# Nanobody swaps against a ribonuclease P protein

The target is the ribonuclease P protein component from Candidatus Magasanikbacteria.

Target sequence: MLKKTHRLRKSKDYKRLVQNSRSYRFGALSVRVKPNQKNITRVGVVAGIAISKKAVVRNRVRRQLQEIMRLFLKEEKVRQGFDIMVRPDARAISLSYDKLRETLGNILQKVGVYAN

Starting nanobody, numbered sequentially along the chain: QVQLVETGGGLVQPGGSLKLSCAASGSSVSIYIMGWYRQAPGKQRELVATMANEALTDSEDSVKGRFTISRDNAKNTVYLQMNSLKPEDTAVYYCNALDTTYSANSYWGQGTQVTVSS

This is the structural model for those sequences.
Amino acid sequence: MLKKTHRLRKSKDYKRLVQNSRSYRFGALSVRVKPNQKNITRVGVVAGIAISKKAVVRNRVRRQLQEIMRLFLKEEKVRQGFDIMVRPDARAISLSYDKLRETLGNILQKVGVYAN
Amino acid sequence: QVQLVETGGGLVQPGGSLKLSCAASGSSVSIYIMGWYRQAPGKQRELVATMANEALTDSEDSVKGRFTISRDNAKNTVYLQMNSLKPEDTAVYYCNALDTTYSANSYWGQGTQVTVSS
Repeated sequence: MLKKTHRLRKSKDYKRLVQNSRSYRFGALSVRVKPNQKNITRVGVVAGIAISKKAVVRNRVRRQLQEIMRLFLKEEKVRQGFDIMVRPDARAISLSYDKLRETLGNILQKVGVYAN
Repeated sequence: QVQLVETGGGLVQPGGSLKLSCAASGSSVSIYIMGWYRQAPGKQRELVATMANEALTDSEDSVKGRFTISRDNAKNTVYLQMNSLKPEDTAVYYCNALDTTYSANSYWGQGTQVTVSS
């Protein structure tokens, strides 16, 4: 689970991301990123009903992506100072954890917030 | 560590334009989240615009559409293009570099005065 300090929680912060950033897609995942002028990166995963009507399925994918981001932050693979929103689509349901991790790492590298 | 020097401030009429420069030395601007702040007399310093790279920028609502942050990595310089200036934009403008590592250091320039008056 992401540490509380690394969680993007307030609706206003999500609203600013949606209004003021581009969406970057790679395969079954997309992200929105903006600099936040804080000393810490904050992450939110948005797994909406569009990926599945079943809450159990949505929650599984959300927890997988949250765990991937937790490890990226713990291993210092993601630079500090960004707000990041991660959104899976329905194709993410059938991907393994390792494929989700690879895909998310590739997006973060492409947008310029991955350290390696 | 990076040193920052702002230039380009001055006196301008309402509706006018100015382009501020933030020249960096000691380190590349490309490894920082760069920002422009401003401080009017008697007020708190406020964020104006911020940039991590050409695709990752943001600006405050009060200046959105009028001010644009940009950079030239070859010149190691960050810019603030200010259009449609209003008296309310009068302030000292500061450049800031925020370290994206887990050390979280930041560095400030000395500021440049922008005055908008009729």

Every structure and binding outcome here comes from computation, not measurement.

## The CDR loops around target P35, R79 and F82

What does T50N, in the binder's CDR2, do to the starting design?

Prediction: Computed binding goes up. T50 rests against target P35 and Q37. Asparagine keeps the P35 contact and hydrogen-bonds to its backbone and to Q37, so its amide probably satisfies polar groups that threonine only covered. This candidate becomes the reference, the design that further swaps build on and are compared with.

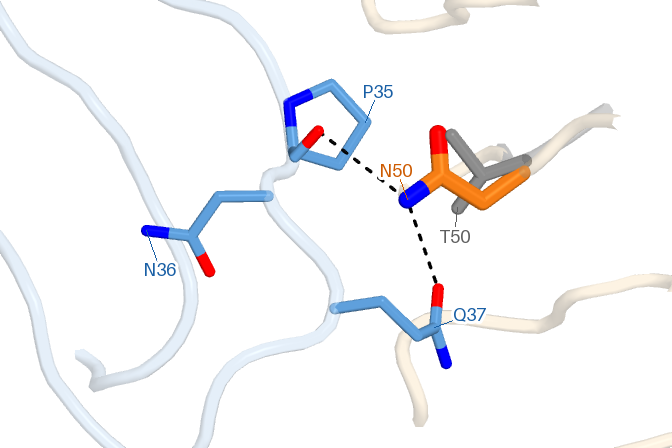
T50N near target P35, N36 and Q37, with the old side chain gray, the new one orange and target residues blue. In every panel, a dashed line is a polar contact in that particular model; the text follows the consensus of the predictions, so the two can differ.

How does T100D in CDR3 fare?

Prediction: Computed binding goes down. Aspartate turns threonine's hydrogen bond with target R79 into a salt bridge and keeps the backbone pairing with target Q80. Elsewhere, binder I33 loses touch with target P35. The charge pair may not repay the cost of stripping water from a carboxylate. T100 stays.

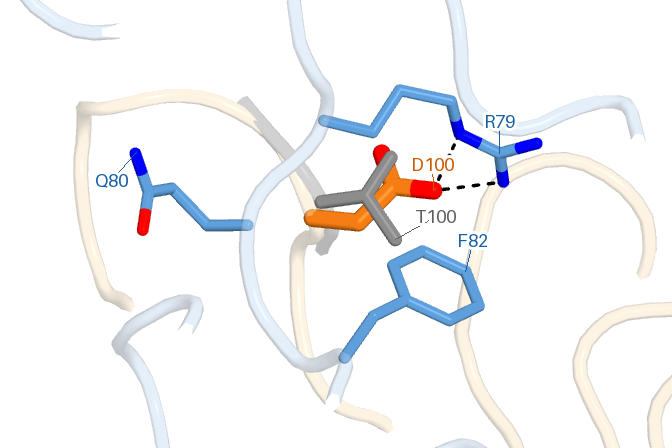
T100D beside target R79, Q80 and F82.

What about I33T in CDR1 together with T100L?

Prediction: Computed binding falls steeply, and the complex cannot be modelled reliably. In the reference, I33 lies against target P35, G81 and F82. Threonine offers that patch less hydrocarbon, while leucine at 100 has no hydroxyl for target R79. Either could be responsible, and neither is kept.

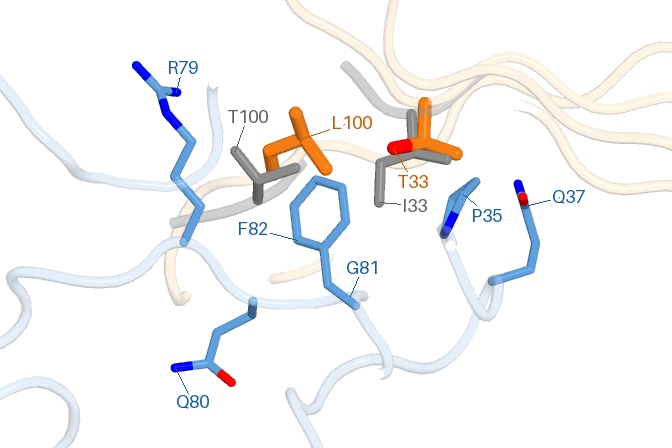
I33T and T100L with target P35, Q37, R79 and F82.

What happens with A55M and L56Y in CDR2?

Prediction: Computed binding goes far down, with no dependable placement of the binder. A55 only grazes target Y24, whereas L56 nestles against target V33 and F82. Both replacements are bulkier and might crowd this hydrophobic surface, though their effects cannot be separated. Both are dropped.

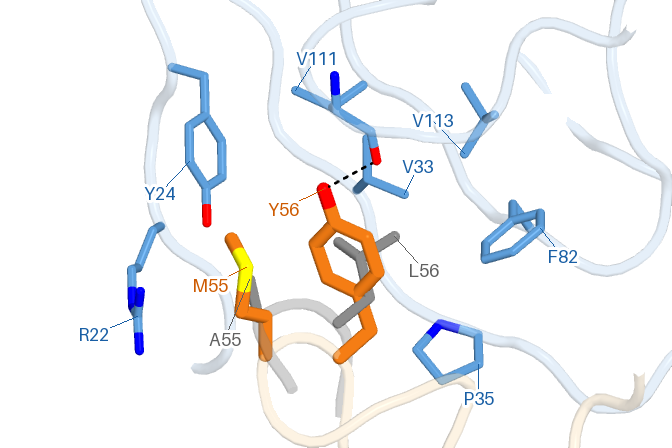
A55M and L56Y near target Y24, V33 and F82.

How does N53F in CDR2 combine with A104H in CDR3?

Prediction: Computed binding stays about level. Phenylalanine trades a hydrogen bond to the target V111 backbone for contact with target R79, F82 and G112. Histidine adds hydrogen bonding to target N39, but binder T100 loses its backbone pairing with target Q80. Gains and losses may cancel, and the reference stands.

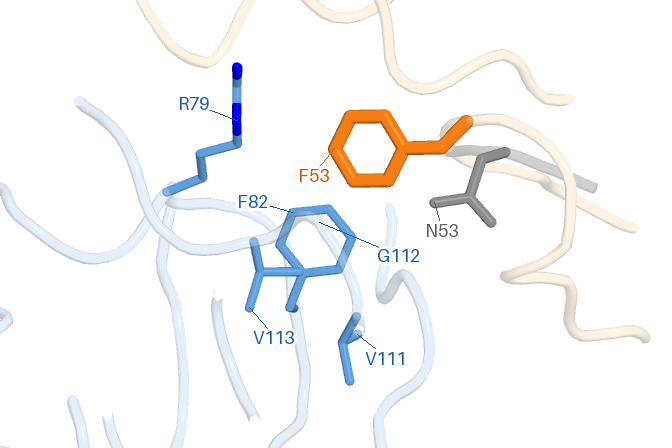
N53F among target R79, F82, V111 and G112.

## CDR2 and the target surface around V33 and K34

Does T57I change anything?

Prediction: Computed binding rises. Threonine and isoleucine both merely brush target N20 and P35, so the contacts do not explain the gain. The swap joins T50N in the reference.

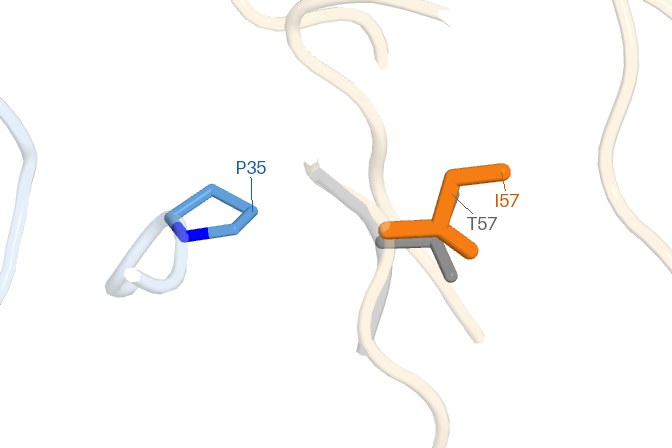
T57I near target P35.

What follows from A52S?

Prediction: Computed binding drops sharply, and the binder's position becomes uncertain. The methyl group of A52 sits against target F82. Serine adds only an oxygen, but a hydroxyl buried beside that ring would probably shed water without finding a good partner. Alanine is retained.

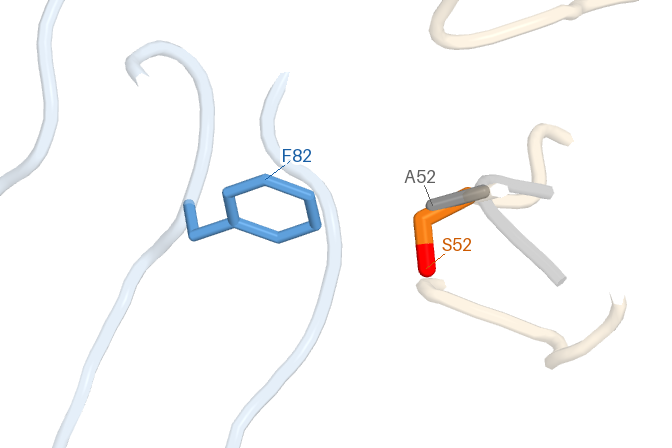
A52S beside target F82, with the variant laid onto the earlier design's pose.

And D58A?

Prediction: Computed binding goes down heavily, leaving no trustworthy model of the complex. D58 forms salt bridges with target R16 and K34, which alanine cannot do. Its carboxylate likely anchors CDR2 to this positive patch, and it stays.

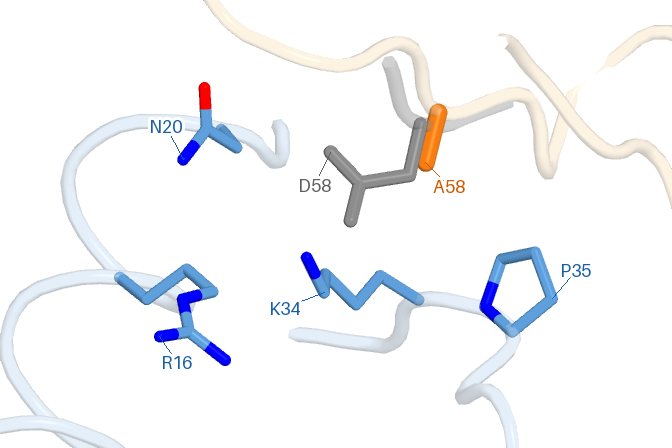
D58A near target R16, N20 and K34.

What comes of pairing L56H with Y102R in CDR3?

Prediction: The candidate shows a large fall in computed binding. Histidine keeps contact with target V33 and V111 but leaves F82, and it hydrogen-bonds to the V111 backbone while binder N53 stops doing so. Y102 hydrogen-bonds to target Q80 and the backbones of target L73 and V78, whereas arginine only leans on target E76, without a salt bridge. Either site could explain the fall, and the pair is discarded.

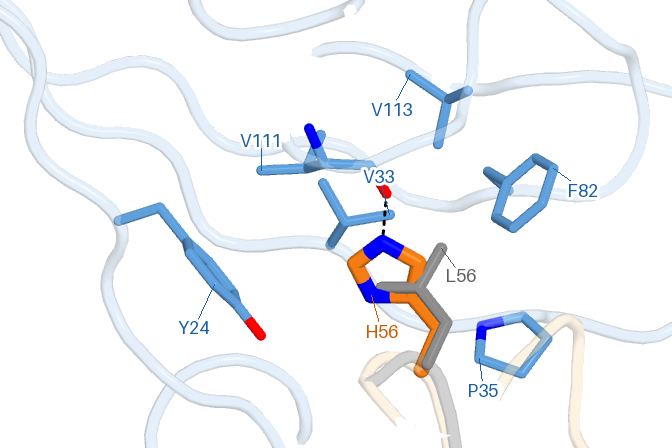
L56H among target Y24, V33, F82 and V111.

## CDR3 and its neighbors along the target's loops

How do Y102L and A104V fare together?

Prediction: Computed binding declines. Leucine still touches target E76 and Q80 but cannot make tyrosine's hydrogen bonds. Valine stays against target N39, though the backbone hydrogen bond from position 104 disappears. Lost polar contacts at either site may be the cause, and the reference is unchanged.

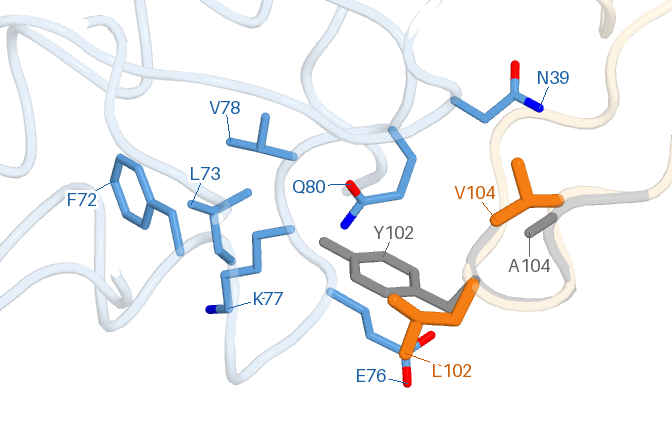
Y102L and A104V with target N39, E76, V78 and Q80.

Back in CDR2, what does D58I do?

Prediction: Computed binding plunges, and no convincing arrangement emerges. Isoleucine is close to aspartate in size but cannot pair with target R16 or K34. Together with D58A, this suggests that the position needs charge and that filling the space is insufficient. D58 remains.

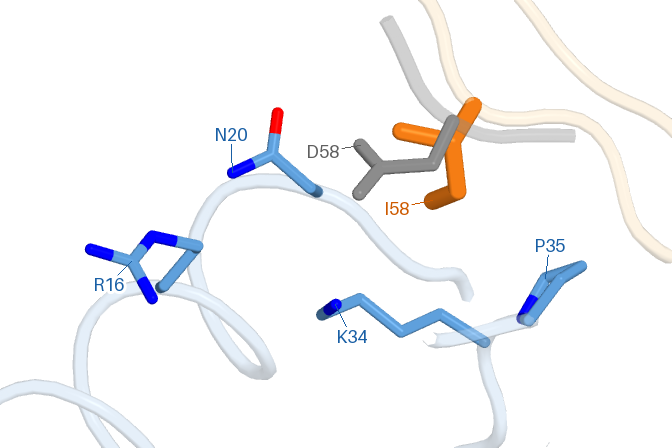
D58I near target R16, N20 and K34.

What about L98F with T101I in CDR3?

Prediction: Computed binding goes down. Phenylalanine settles against target N39, which leucine only skims, while isoleucine loses threonine's faint contact with target Q80. Binder Y102 also loses its contacts with target E76 and the L73 backbone. The added hydrophobic bulk may shift the loop, and neither swap is adopted.

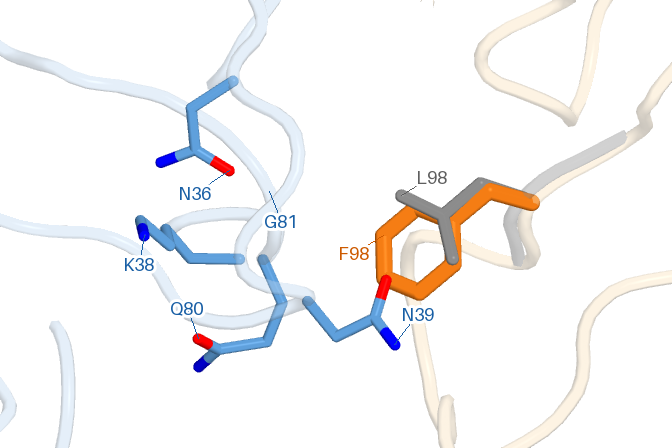
L98F near target N36, K38 and N39.

What does Y102N do alone?

Prediction: Computed binding holds roughly steady. Asparagine gives up the bonds to the target L73 and V78 backbones but hydrogen-bonds to target E76 and Q80. The ring thus seems dispensable when polar contacts remain, which fits their absence with leucine and arginine. The reference keeps Y102.

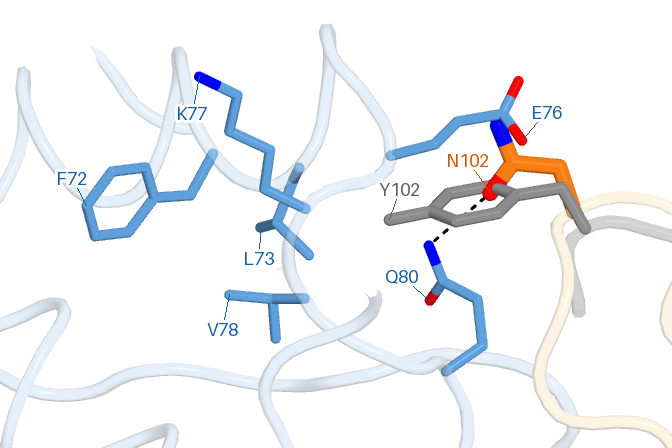
Y102N near target L73, E76, V78 and Q80.

How does T100W turn out?

Prediction: Computed binding goes a long way down. Tryptophan keeps the contact with target R79 and the backbone pairing with Q80, and it reaches target F82. However, binder N53 loses its bond to the target V111 backbone, so the ring may disturb neighboring CDR2. Threonine stays, apparently suiting this spot better than charge or bulk.

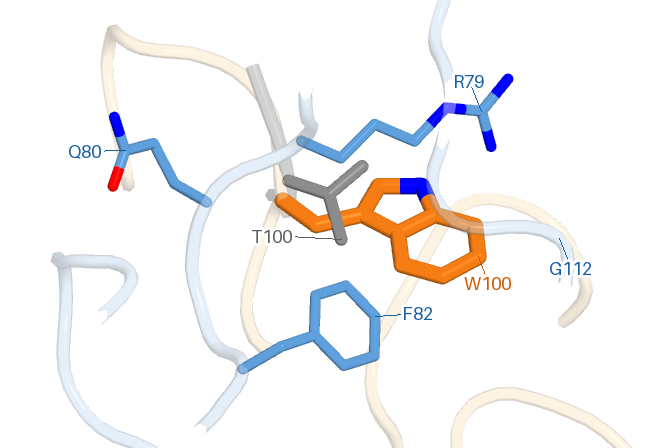
T100W among target R79, Q80, F82 and G112.

What if L56H accompanies Y102N?

Prediction: Again computed binding falls steeply. N102 makes the same contacts as it does alone, when it costs about nothing, which points to L56H. Histidine leaves target V33 and F82 for Y24, and again bonds to the V111 backbone in place of binder N53. Leucine probably fits this hydrophobic patch better than a polar ring, and the candidate is set aside.

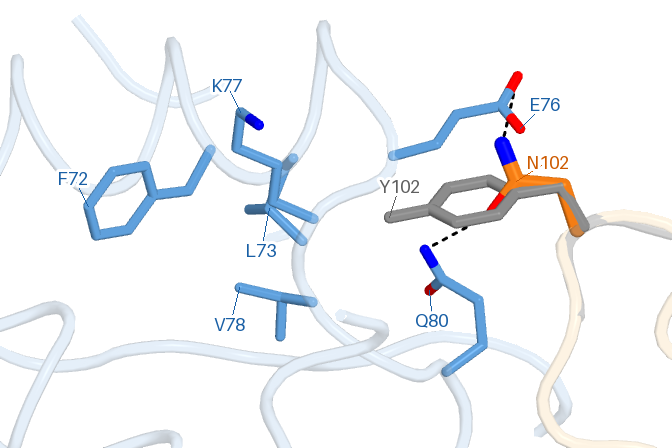
Y102N with target L73, E76, V78 and Q80.

What is the effect of L98S and D99S in CDR3?

Prediction: Computed binding goes up. The serines only graze the target, S98 at N39 and S99 at Q80. Binder T100 gains contact with target F82, while A104 eases away from target N39. Small side chains may let the loop settle differently, but neither swap can be credited alone. Both enter the reference.

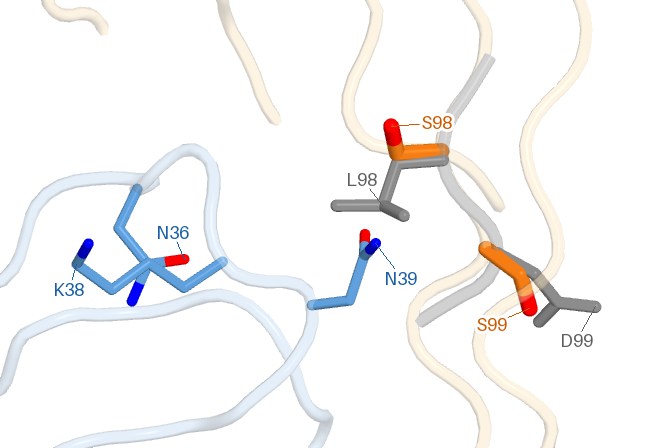
L98S and D99S near target N36, K38 and N39.

How does I31Q in CDR1 fare with A104P?

Prediction: Computed binding climbs. Position 31 loses its backbone hydrogen bond to target R79, while proline presses against target N39, which alanine now hardly reaches. Binder Y102 gains contact with target V78 and loses its bond to the L73 backbone. Proline may stiffen CDR3 helpfully, though its share of the gain is unknown. Both swaps are kept.

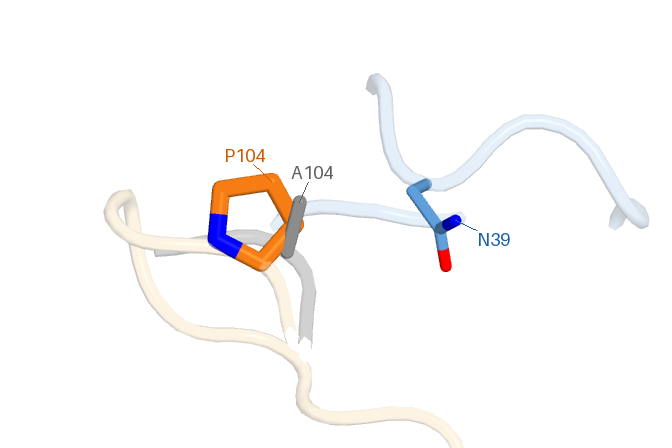
A104P beside target N39.

## The whole interface

The best design carries I31Q, T50N, T57I, L98S, D99S and A104P. Its computed binding is far above that of the start, and its interface is modelled with confidence.

Final sequence: QVQLVETGGGLVQPGGSLKLSCAASGSSVSQYIMGWYRQAPGKQRELVANMANEALIDSEDSVKGRFTISRDNAKNTVYLQMNSLKPEDTAVYYCNASSTTYSPNSYWGQGTQVTVSS

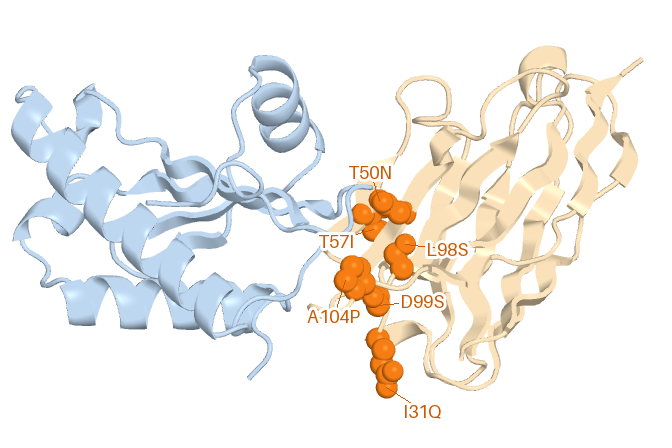
The final complex, with the target pale blue, the binder pale orange and side chains that differ from the start as orange spheres.

The predictions favor a close nonpolar fit around target F82, supplied by binder I33, A52 and L56. They also favor a negative charge at binder position 58, facing target R16 and K34. Binder D61 pairs with R16 too, although it is never varied.

Polar partners suit the rest: asparagine at binder position 50 for the target backbone around P35 and N36, threonine at 100 beside target R79 and Q80, and a hydrogen-bonding side chain at 102, either tyrosine or asparagine. Isoleucine at 57 is favored for reasons the contacts leave open. The serines at 98 and 99, and Q31 with P104, are supported only as pairs.

The predictions argue against a hydroxyl at binder position 52, histidine at 56, a nonpolar residue at 58, and aspartate or tryptophan at 100. An added salt bridge or larger ring can make new contacts and still lower computed binding.